# Nanobody variants against a Streptosporangiales thioredoxin

The target is a thiol-disulfide isomerase or thioredoxin from Streptosporangiales.

Target sequence: MTGPTIDEIGGPRGERATLVLFSTAFCAPCRATRRVLNEVAAIVSGVAVVEVDAESRLDLVRGLDVTSTPTVLVLDGAGAIVKRASGQPRKIDVIAALGAV

Starting nanobody, numbered sequentially along the chain: QVQLQESGGGLVQPGGSLRLSCAASGSISSFGTVGWYRQDPGKGRELVALILSDGRTLYAGSVKGRFTISRDNAKNTVYLEMSSLKPEDTAVYYCNAEDEDVYGPDGEFWGQGTQVTVSS

Predicted complex (target, then binder):
């Protein structure tokens, strides 16, 4: 199901890119992923981080086919999904994804 | 197995310069991203600079133009050259390295830290 639009994800958008993190409570890999995304966004200008509680937003989980947490979506400046990663990413992988937008 | 040792910290006046070194011991030459972090008393560590395995460098906005990260692969050493230092640069500076081949926290290493103090 390719239901809800990416616009249904609240929070700020980055002029260059937006990193969307799907997470749950009591998830150590999710906490580690949040740290990595925030660190990279602090260095790469024009990047916002938005966290979605997967348990509160089952509509987005189903509509965007999120199958595990953490999951990171990379949105370009127009809000289109250009990359998706499941599991905790490394800093170099996040930076490489941002270079593609 | 991989051990990181920082050096080069000290007390300096505002406007001064320091060069921090982070030396890696061991035979591992496959680690990828190396970074410098700093931590003020009572605050979390903030990322200051990164050097990627492909040689690209990234800097926090607060230090861009004043700090330069570089890497000497022959010596397994990463440097942070700091110039135009300000009192707000006072912190313990930590070196951090990621193993290119090991996913997750087991592939991340930290040094013990070196104190930089910029007195006004």
């Amino acid at each position: 199901m390719t239901g809800p639009t990416i616009d249904e994800i609240g929070g700020p958008r980055g002029e260059r890119a937006t990193l969307v993190l799907f997470s749950t409570a009591f998830c150590a890999p999710c906490r580690a992923t949040r740290r990595v995304l925030n660190e990279v966004a602090a260095i790469v200008s024009g990047v916002a981080v938005v966290e979605v509680d997967a348990e509160s937003r089952l509509d987005l989980v189903r509509g965007l086919d999120v199958t595990s947490t953490p999951t990171v979506l990379v949105l370009d400046g127009a809000g289109a999904i250009v990359k998706r990663a499941s599991g905790q990413p490394r800093k170099i992988d996040v930076i490489a994804a941002l270079g593609a937008v | 197995q991989v051990q990181l040792q920082e050096s080069g910290g000290g007390l300096v006046q505002p406007g001064g310069s320091l060069r921090l070194s982070c030396a890696a011991s061991g035979s591992i030459s496959s680690f990828g991203t190396v970074g410098w972090y700093r931590q003020d008393p009572g605050k979390g560590r903030e990322l200051v600079a990164l050097i990627l395995s492909d040689g690209r460098t990234l800097y926090a906005g607060s230090v861009k133009g004043r700090f330069t990260i570089s890497r000497d692969n022959a010596k397994n050493t990463v440097y942070l050259e700091m110039s135009s230092l300000k009192p707000e640069d006072t912190a313990v500076y930590y070196c951090n390295a990621e193993d290119e081949d090991v996913y997750g926290p087991d592939g991340e290493f930290w040094g013990q830290g070196t104190q930089v103090t910029v007195s006004s």

All structures and rankings here reflect how a predictive model sees the interface, and none comes from a bench measurement.

## Variant 1: L58V

Shortening the binder's Leu58, in CDR2, to valine ranks lower than the starting design. Neither sequence settles into a reliable pose on the target, so there are no contacts to explain the difference. The starting design stays as the parent sequence.

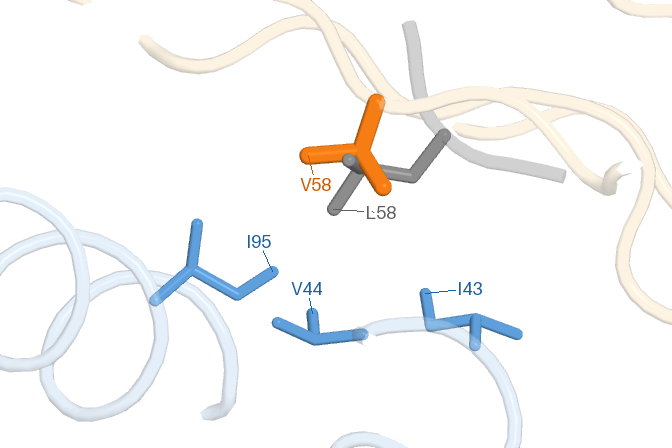
L58V near target Ile43, Val44 and Ile95, with the old side chain in gray, the new one in orange and target residues in blue. In every panel, a dashed line is a polar contact in that particular model; the text goes by what most predictions agree on, which may be fewer bonds.

## Variant 2: L58W

Tryptophan at the same position also ranks lower. Its large indole offers far more nonpolar surface than leucine, yet the binder's placement remains uncertain. The cause of the drop is unclear, and Leu58 stays.

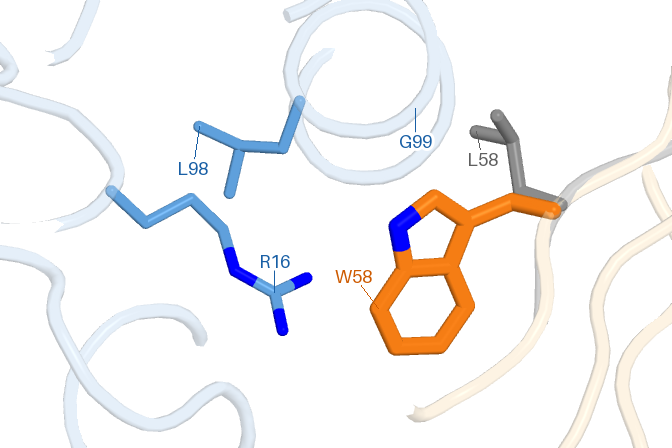
L58W with target Arg16, Leu98 and Gly99, the old binder overlaid on the new pose.

## Variant 3: L52I

Replacing Leu52 in CDR2 with isoleucine ranks far higher. The model now places the binder with confidence, with Ile52 resting against the target's Ile92 and Ile95, two nonpolar residues about one helical turn apart.

Leucine and isoleucine are the same size, but isoleucine branches closer to the backbone and favors extended strand conformations. It may fit this patch more closely or steady the CDR2 region, though the parent offers no dependable pose for comparison. L52I enters the parent sequence.

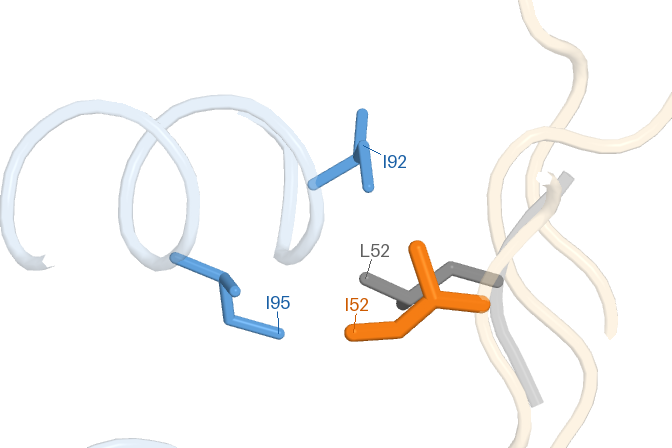
L52I beside target Ile92 and Ile95.

## Variant 4: G32E + Y103L

Together, G32E in CDR1 and Y103L in CDR3 rank far lower. In the parent, the binder's Gly32 just grazes target Ile92, while its Tyr103 lies against target Arg90 and Asp93 and hydrogen-bonds to both. The variant has no reliable pose.

Glutamate would bring a charge next to a nonpolar side chain, and leucine lacks tyrosine's ring and hydroxyl. Either could be responsible, and neither is kept.

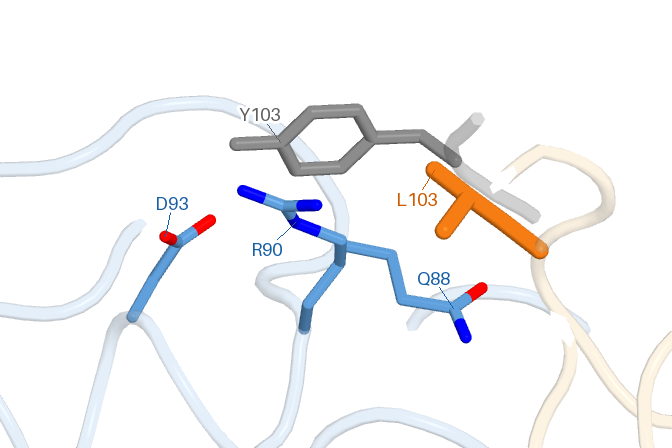
Y103L with target Gln88, Arg90 and Asp93.

## Variant 5: L50E

With glutamate in place of Leu50 in CDR2, the design ranks far lower. The leucine sits against the target's Ile43 and Lys91, and without it the model cannot settle on a placement. An acid might seem a good partner for lysine, but it probably pays too much to shed its water beside Ile43. Leu50 is retained.

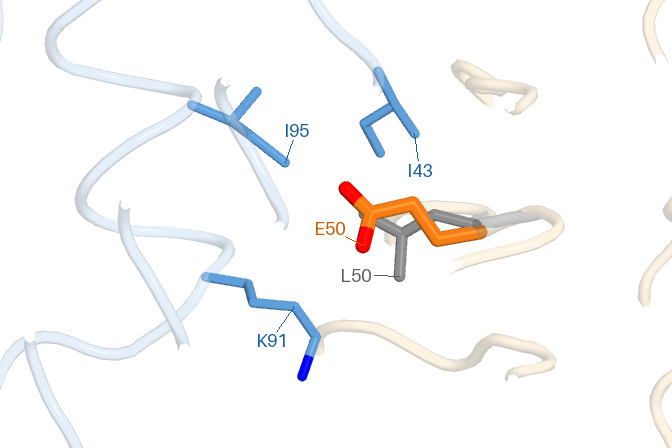
L50E overlaid on the earlier design's pose, with target Ile43, Lys91 and Ile95.

## Variant 6: G32N

Asparagine at binder position 32 ranks lower. It makes fuller contact with target Ile92 than glycine does, but the binder's Tyr103 stops packing against target Asp93, and the binder's Arg45 comes close to the like-charged target Arg35. That repulsion, or a polar amide pressed against a nonpolar surface, may outweigh the added contact. The parent keeps Gly32.

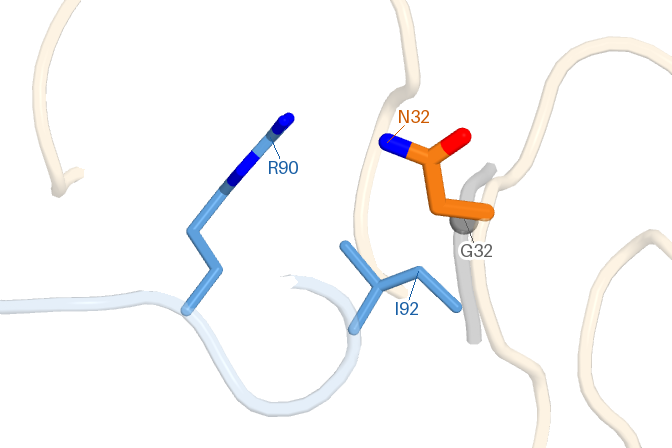
G32N next to target Arg90 and Ile92.

## Variant 7: G32R

The G32R swap ranks far lower. Where glycine only brushed target Ile92, arginine leaves the binder without a trustworthy pose. A long, charged side chain plausibly has too little room here, and the target's Arg90 could repel it. The swap is dropped.

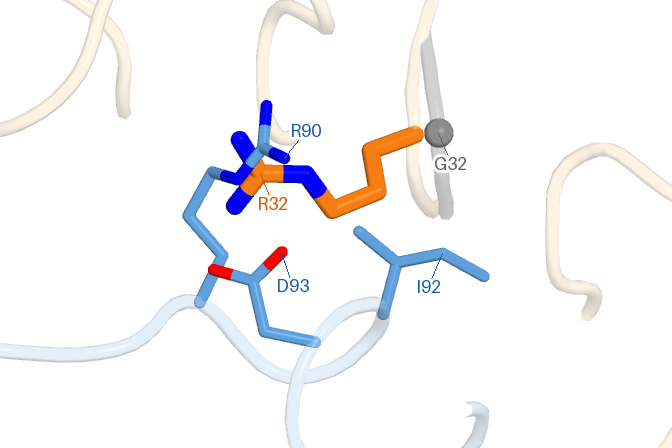
G32R overlaid on the earlier design's pose, with target Arg90, Ile92 and Asp93.

## Variant 8: Y59N + Y103W

Combining Y59N in CDR2 with Y103W in CDR3 ranks far lower. The parent's Tyr59 makes only marginal contact with target Ile43, whereas Tyr103 engages target Arg90 and Asp93. After the swaps, no dependable pose remains.

Tryptophan keeps an aromatic ring, but it is wider and has no hydroxyl, so it may not reproduce those hydrogen bonds. Its effect cannot be separated from that of Asn59, and both tyrosines stay.

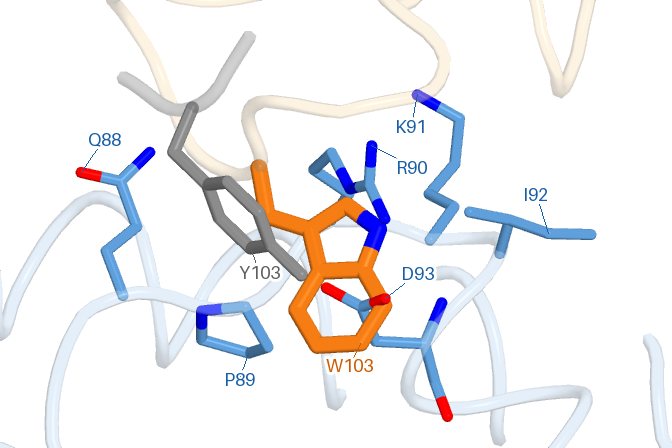
Y103W overlaid on the earlier design's pose, with target residues Gln88 through Asp93.

## Variant 9: L58G + E98S

The pairing of L58G in CDR2 and E98S in CDR3 ranks far lower. In the parent, Leu58 covers the target's Ile43 and Ile95. The binder's Glu98 lies along target Arg90 and Lys91, forming a salt bridge with the lysine and a hydrogen bond to its backbone.

The variant gives up a nonpolar side chain and a negative charge at once, and its placement becomes uncertain. Either loss could account for that. The parent is unchanged.

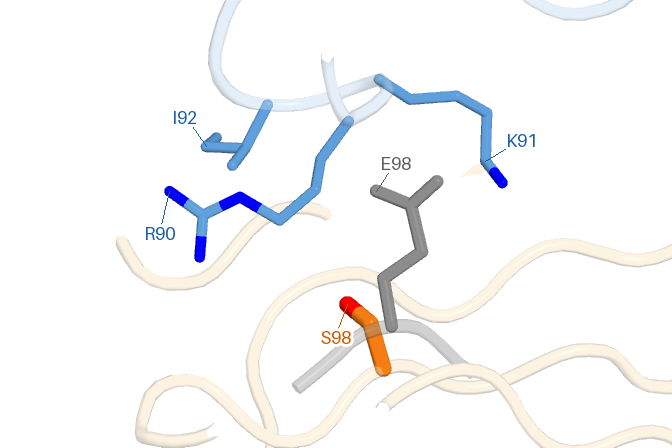
E98S overlaid on the earlier design's pose, with target Arg90, Lys91 and Ile92.

## Variant 10: L58F

Phenylalanine at binder position 58 ranks higher. It keeps leucine's contacts with target Ile43 and Ile95 and also reaches Val44, in a loop beside them. The broader nonpolar coverage appears to outweigh the loss of a salt bridge between the binder's Glu108 and target Arg35.

Valine may be too short for this patch and tryptophan too bulky, although both were tried before Ile52 was present, which limits the comparison. L58F joins L52I in the parent sequence.

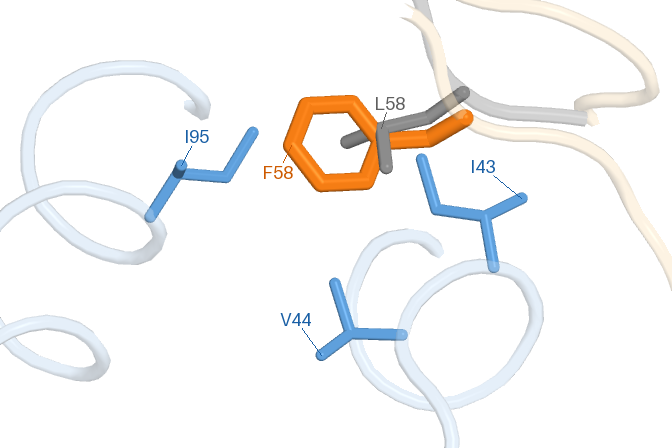
L58F against target Ile43, Val44 and Ile95.

## Variant 11: L50E

Tried on the parent that now carries Phe58, L50E again ranks far lower. Leucine's packing against target Ile43 and Lys91 gives way to an unresolved pose. The repeat strengthens the inference that this spot needs a nonpolar side chain despite the lysine nearby, and Leu50 remains.

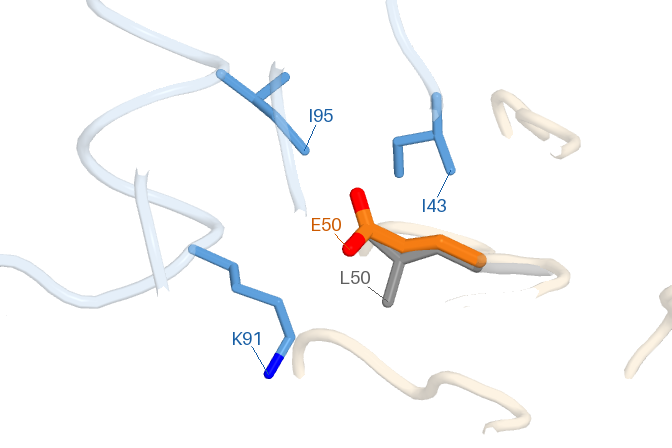
L50E overlaid on the earlier design's pose, with target Ile43, Lys91 and Ile95.

## Variant 12: E98P

Proline in place of Glu98 in CDR3 ranks far lower. The glutamate's packing and polar contacts at target Arg90 and Lys91 disappear along with any reliable pose. Proline cannot form a salt bridge, and its ring restricts the backbone, so lost charge, a distorted loop or both may be at work. Glu98 stays.

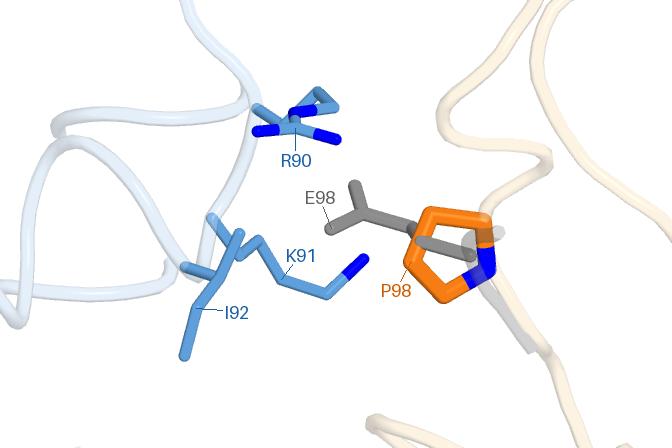
E98P overlaid on the earlier design's pose, with target Arg90, Lys91 and Ile92.

## Variant 13: T33W

Enlarging Thr33 in CDR1 to tryptophan ranks far lower. Threonine rests on target Ile92 alone, while tryptophan spreads across Val40, Lys91, Ile92 and Ile95. However, the binder's Leu50 loses its hold on target Ile43 and Lys91, and Tyr103 loses its hydrogen bond to target Arg90.

The indole seems to win its contacts by displacing ones that were already in place, a reminder to judge a swap across the whole interface. It is not carried forward.

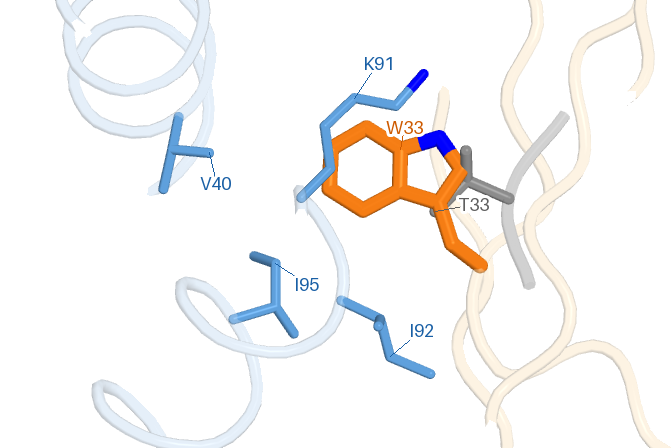
T33W among target Val40, Lys91, Ile92 and Ile95.

## Variant 14: Y59L

Changing Tyr59 in CDR2 to leucine ranks about level with the parent. Tyrosine skims the target's Ala42 and Ile43, and leucine skims only Ile43. The position appears peripheral enough for either residue to serve, and the parent keeps its tyrosine.

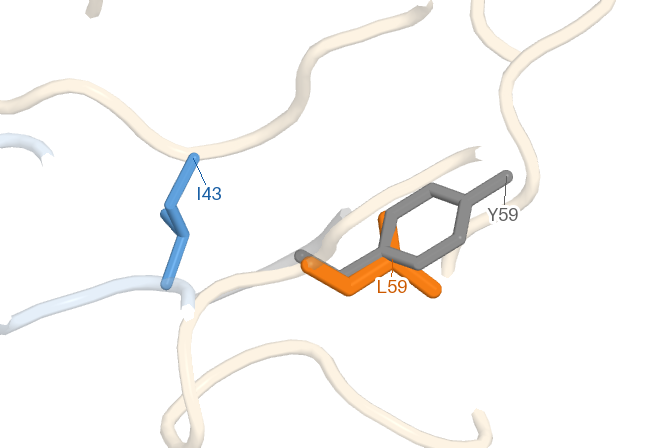
Y59L near target Ile43.

## Variant 15: T33D

Aspartate at binder position 33 ranks far lower. Threonine's contact with target Ile92 is lost, and the model finds no convincing placement. The two residues are similar in size, but aspartate is charged and lacks threonine's methyl group. Together with the tryptophan result, this suggests that the site suits something compact and uncharged. Thr33 is retained.

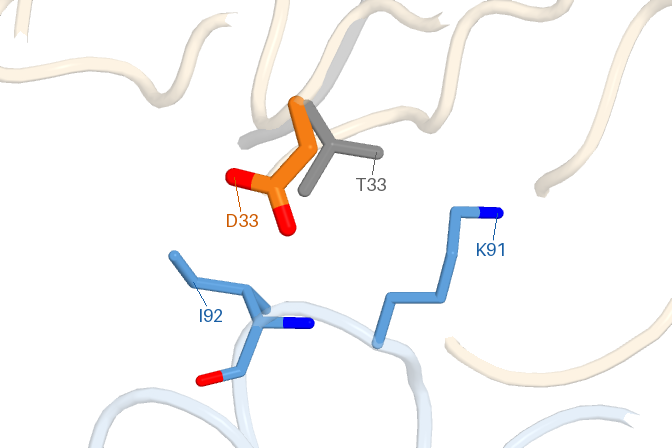
T33D overlaid on the earlier design's pose, with target Lys91 and Ile92.

## Variant 16: D99E + V102G

Two CDR3 swaps, D99E + V102G, leave the ranking essentially unchanged. Binder position 99 hydrogen-bonds to target Arg90 through its backbone with either acid. Val102 only grazes that arginine, whereas Gly102 adds a backbone hydrogen bond to it.

Meanwhile, the binder's Glu98 and Tyr103 stop packing against Arg90, and Tyr103 loses its hydrogen bond there. The loop seems to trade one way of holding the arginine for another. Neither swap is kept.

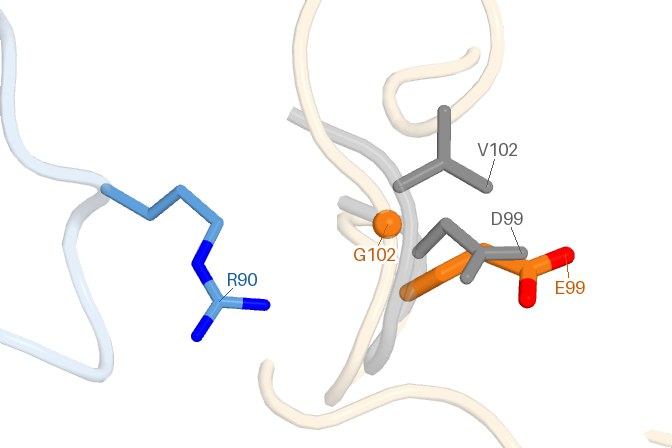
D99E + V102G around target Arg90.

## Variant 17: G32A

Alanine in place of Gly32 in CDR1 ranks higher. Its methyl group turns a glancing contact with target Ile92 into real packing. The binder's Tyr103 stops packing against target Asp93, as it did with Asn32, so that loss alone is unlikely to explain asparagine's lower rank.

A small nonpolar group probably fills the gap without the cost of burying an amide or a charge. G32A is added to the parent sequence.

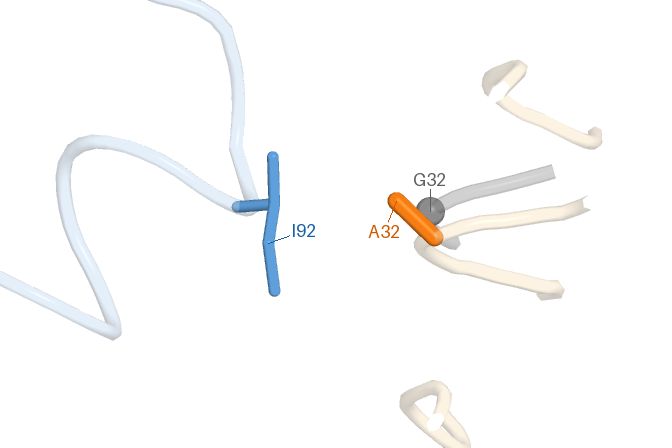
G32A against target Ile92.

## Variant 18: V102T

Threonine for Val102 in CDR3 ranks about the same. The two side chains share a branched shape, and each makes only faint contact with target Arg90. The new hydroxyl gains no evident partner on the target, and Val102 stays.

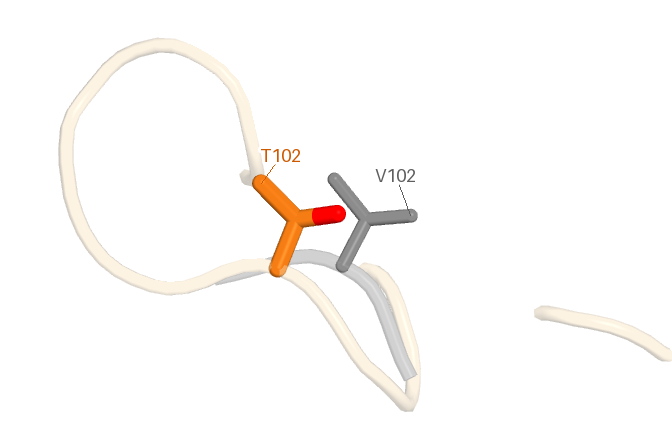
V102T, with no target residue near enough to be drawn.

## Variant 19: D54N + N96E

With D54N in CDR2 and N96E in CDR3, the design ranks higher. The binder's Asn96 hydrogen-bonds to target Lys91, and Glu96 turns this into a salt bridge. Asp54 has no consistent target contact, while Asn54 lightly touches Val101, the end of the target chain.

Neighboring contacts shift too. The binder's Arg56 gains hydrogen bonds to the backbone of target Ala100 and Val101, and Ile52 exchanges target Ile95 for Val101. Glu98 keeps its salt bridge with Lys91 but loses its packing and backbone hydrogen bond there.

A second acid at the lysine could help, as could removing a negative charge near the target's C-terminus. No variant separates the two swaps, and both are carried forward.

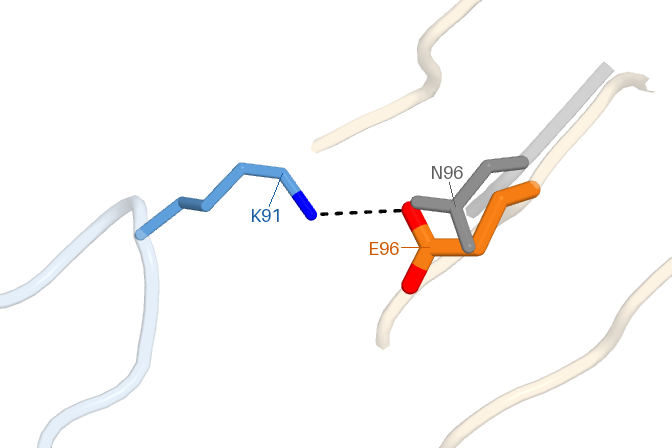
N96E beside target Lys91.

## The best design

The best design carries G32A + L52I + D54N + L58F + N96E. It ranks far higher than the start and has a confidently predicted interface.

Final sequence: QVQLQESGGGLVQPGGSLRLSCAASGSISSFATVGWYRQDPGKGRELVALIISNGRTFYAGSVKGRFTISRDNAKNTVYLEMSSLKPEDTAVYYCEAEDEDVYGPDGEFWGQGTQVTVSS

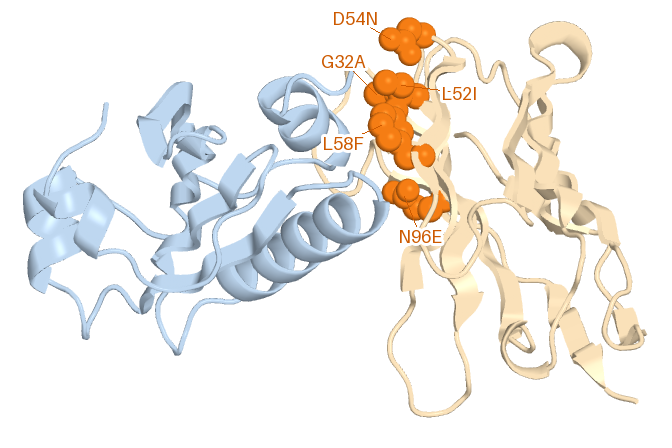
The whole final complex, with the target in pale blue, the binder in pale orange and side chains that differ from the start as orange spheres.

## What this target wants from a binder

The predictions favor well-fitted nonpolar side chains over the target's Ile43, Val44, Ile92 and Ile95. On the binder, that means Leu50 against Ile43, Ile52 against Ile92 and Val101, and Phe58 spanning Ile43, Val44, Ile95 and Ala100. Ile92 also takes two compact, uncharged CDR1 residues, Ala32 and Thr33.

The target's Lys91 and Arg90 anchor the polar side of the modelled interface. The binder's Glu96 and Glu98 both form salt bridges with Lys91, while Arg90 is held by Tyr103 and the backbones of Asp99 and Glu100. From the framework, Tyr37 hydrogen-bonds to target Glu39 and Lys91, and Leu47 packs against Glu39, Ile43 and Lys91. The binder's Arg56 reaches the backbone at the target's C-terminus. These last three positions were never varied, so their importance is inferred from contacts alone.

The predictions disfavor acids at binder positions 33 and 50, asparagine or arginine at 32, tryptophan at 33 and proline at 98. Replacing Tyr103 looks risky, although it was only changed alongside other swaps. Positions 59 and 102 appear more tolerant. Overall, the favored side chains add contact or complementary charge while leaving the central nonpolar packing in place.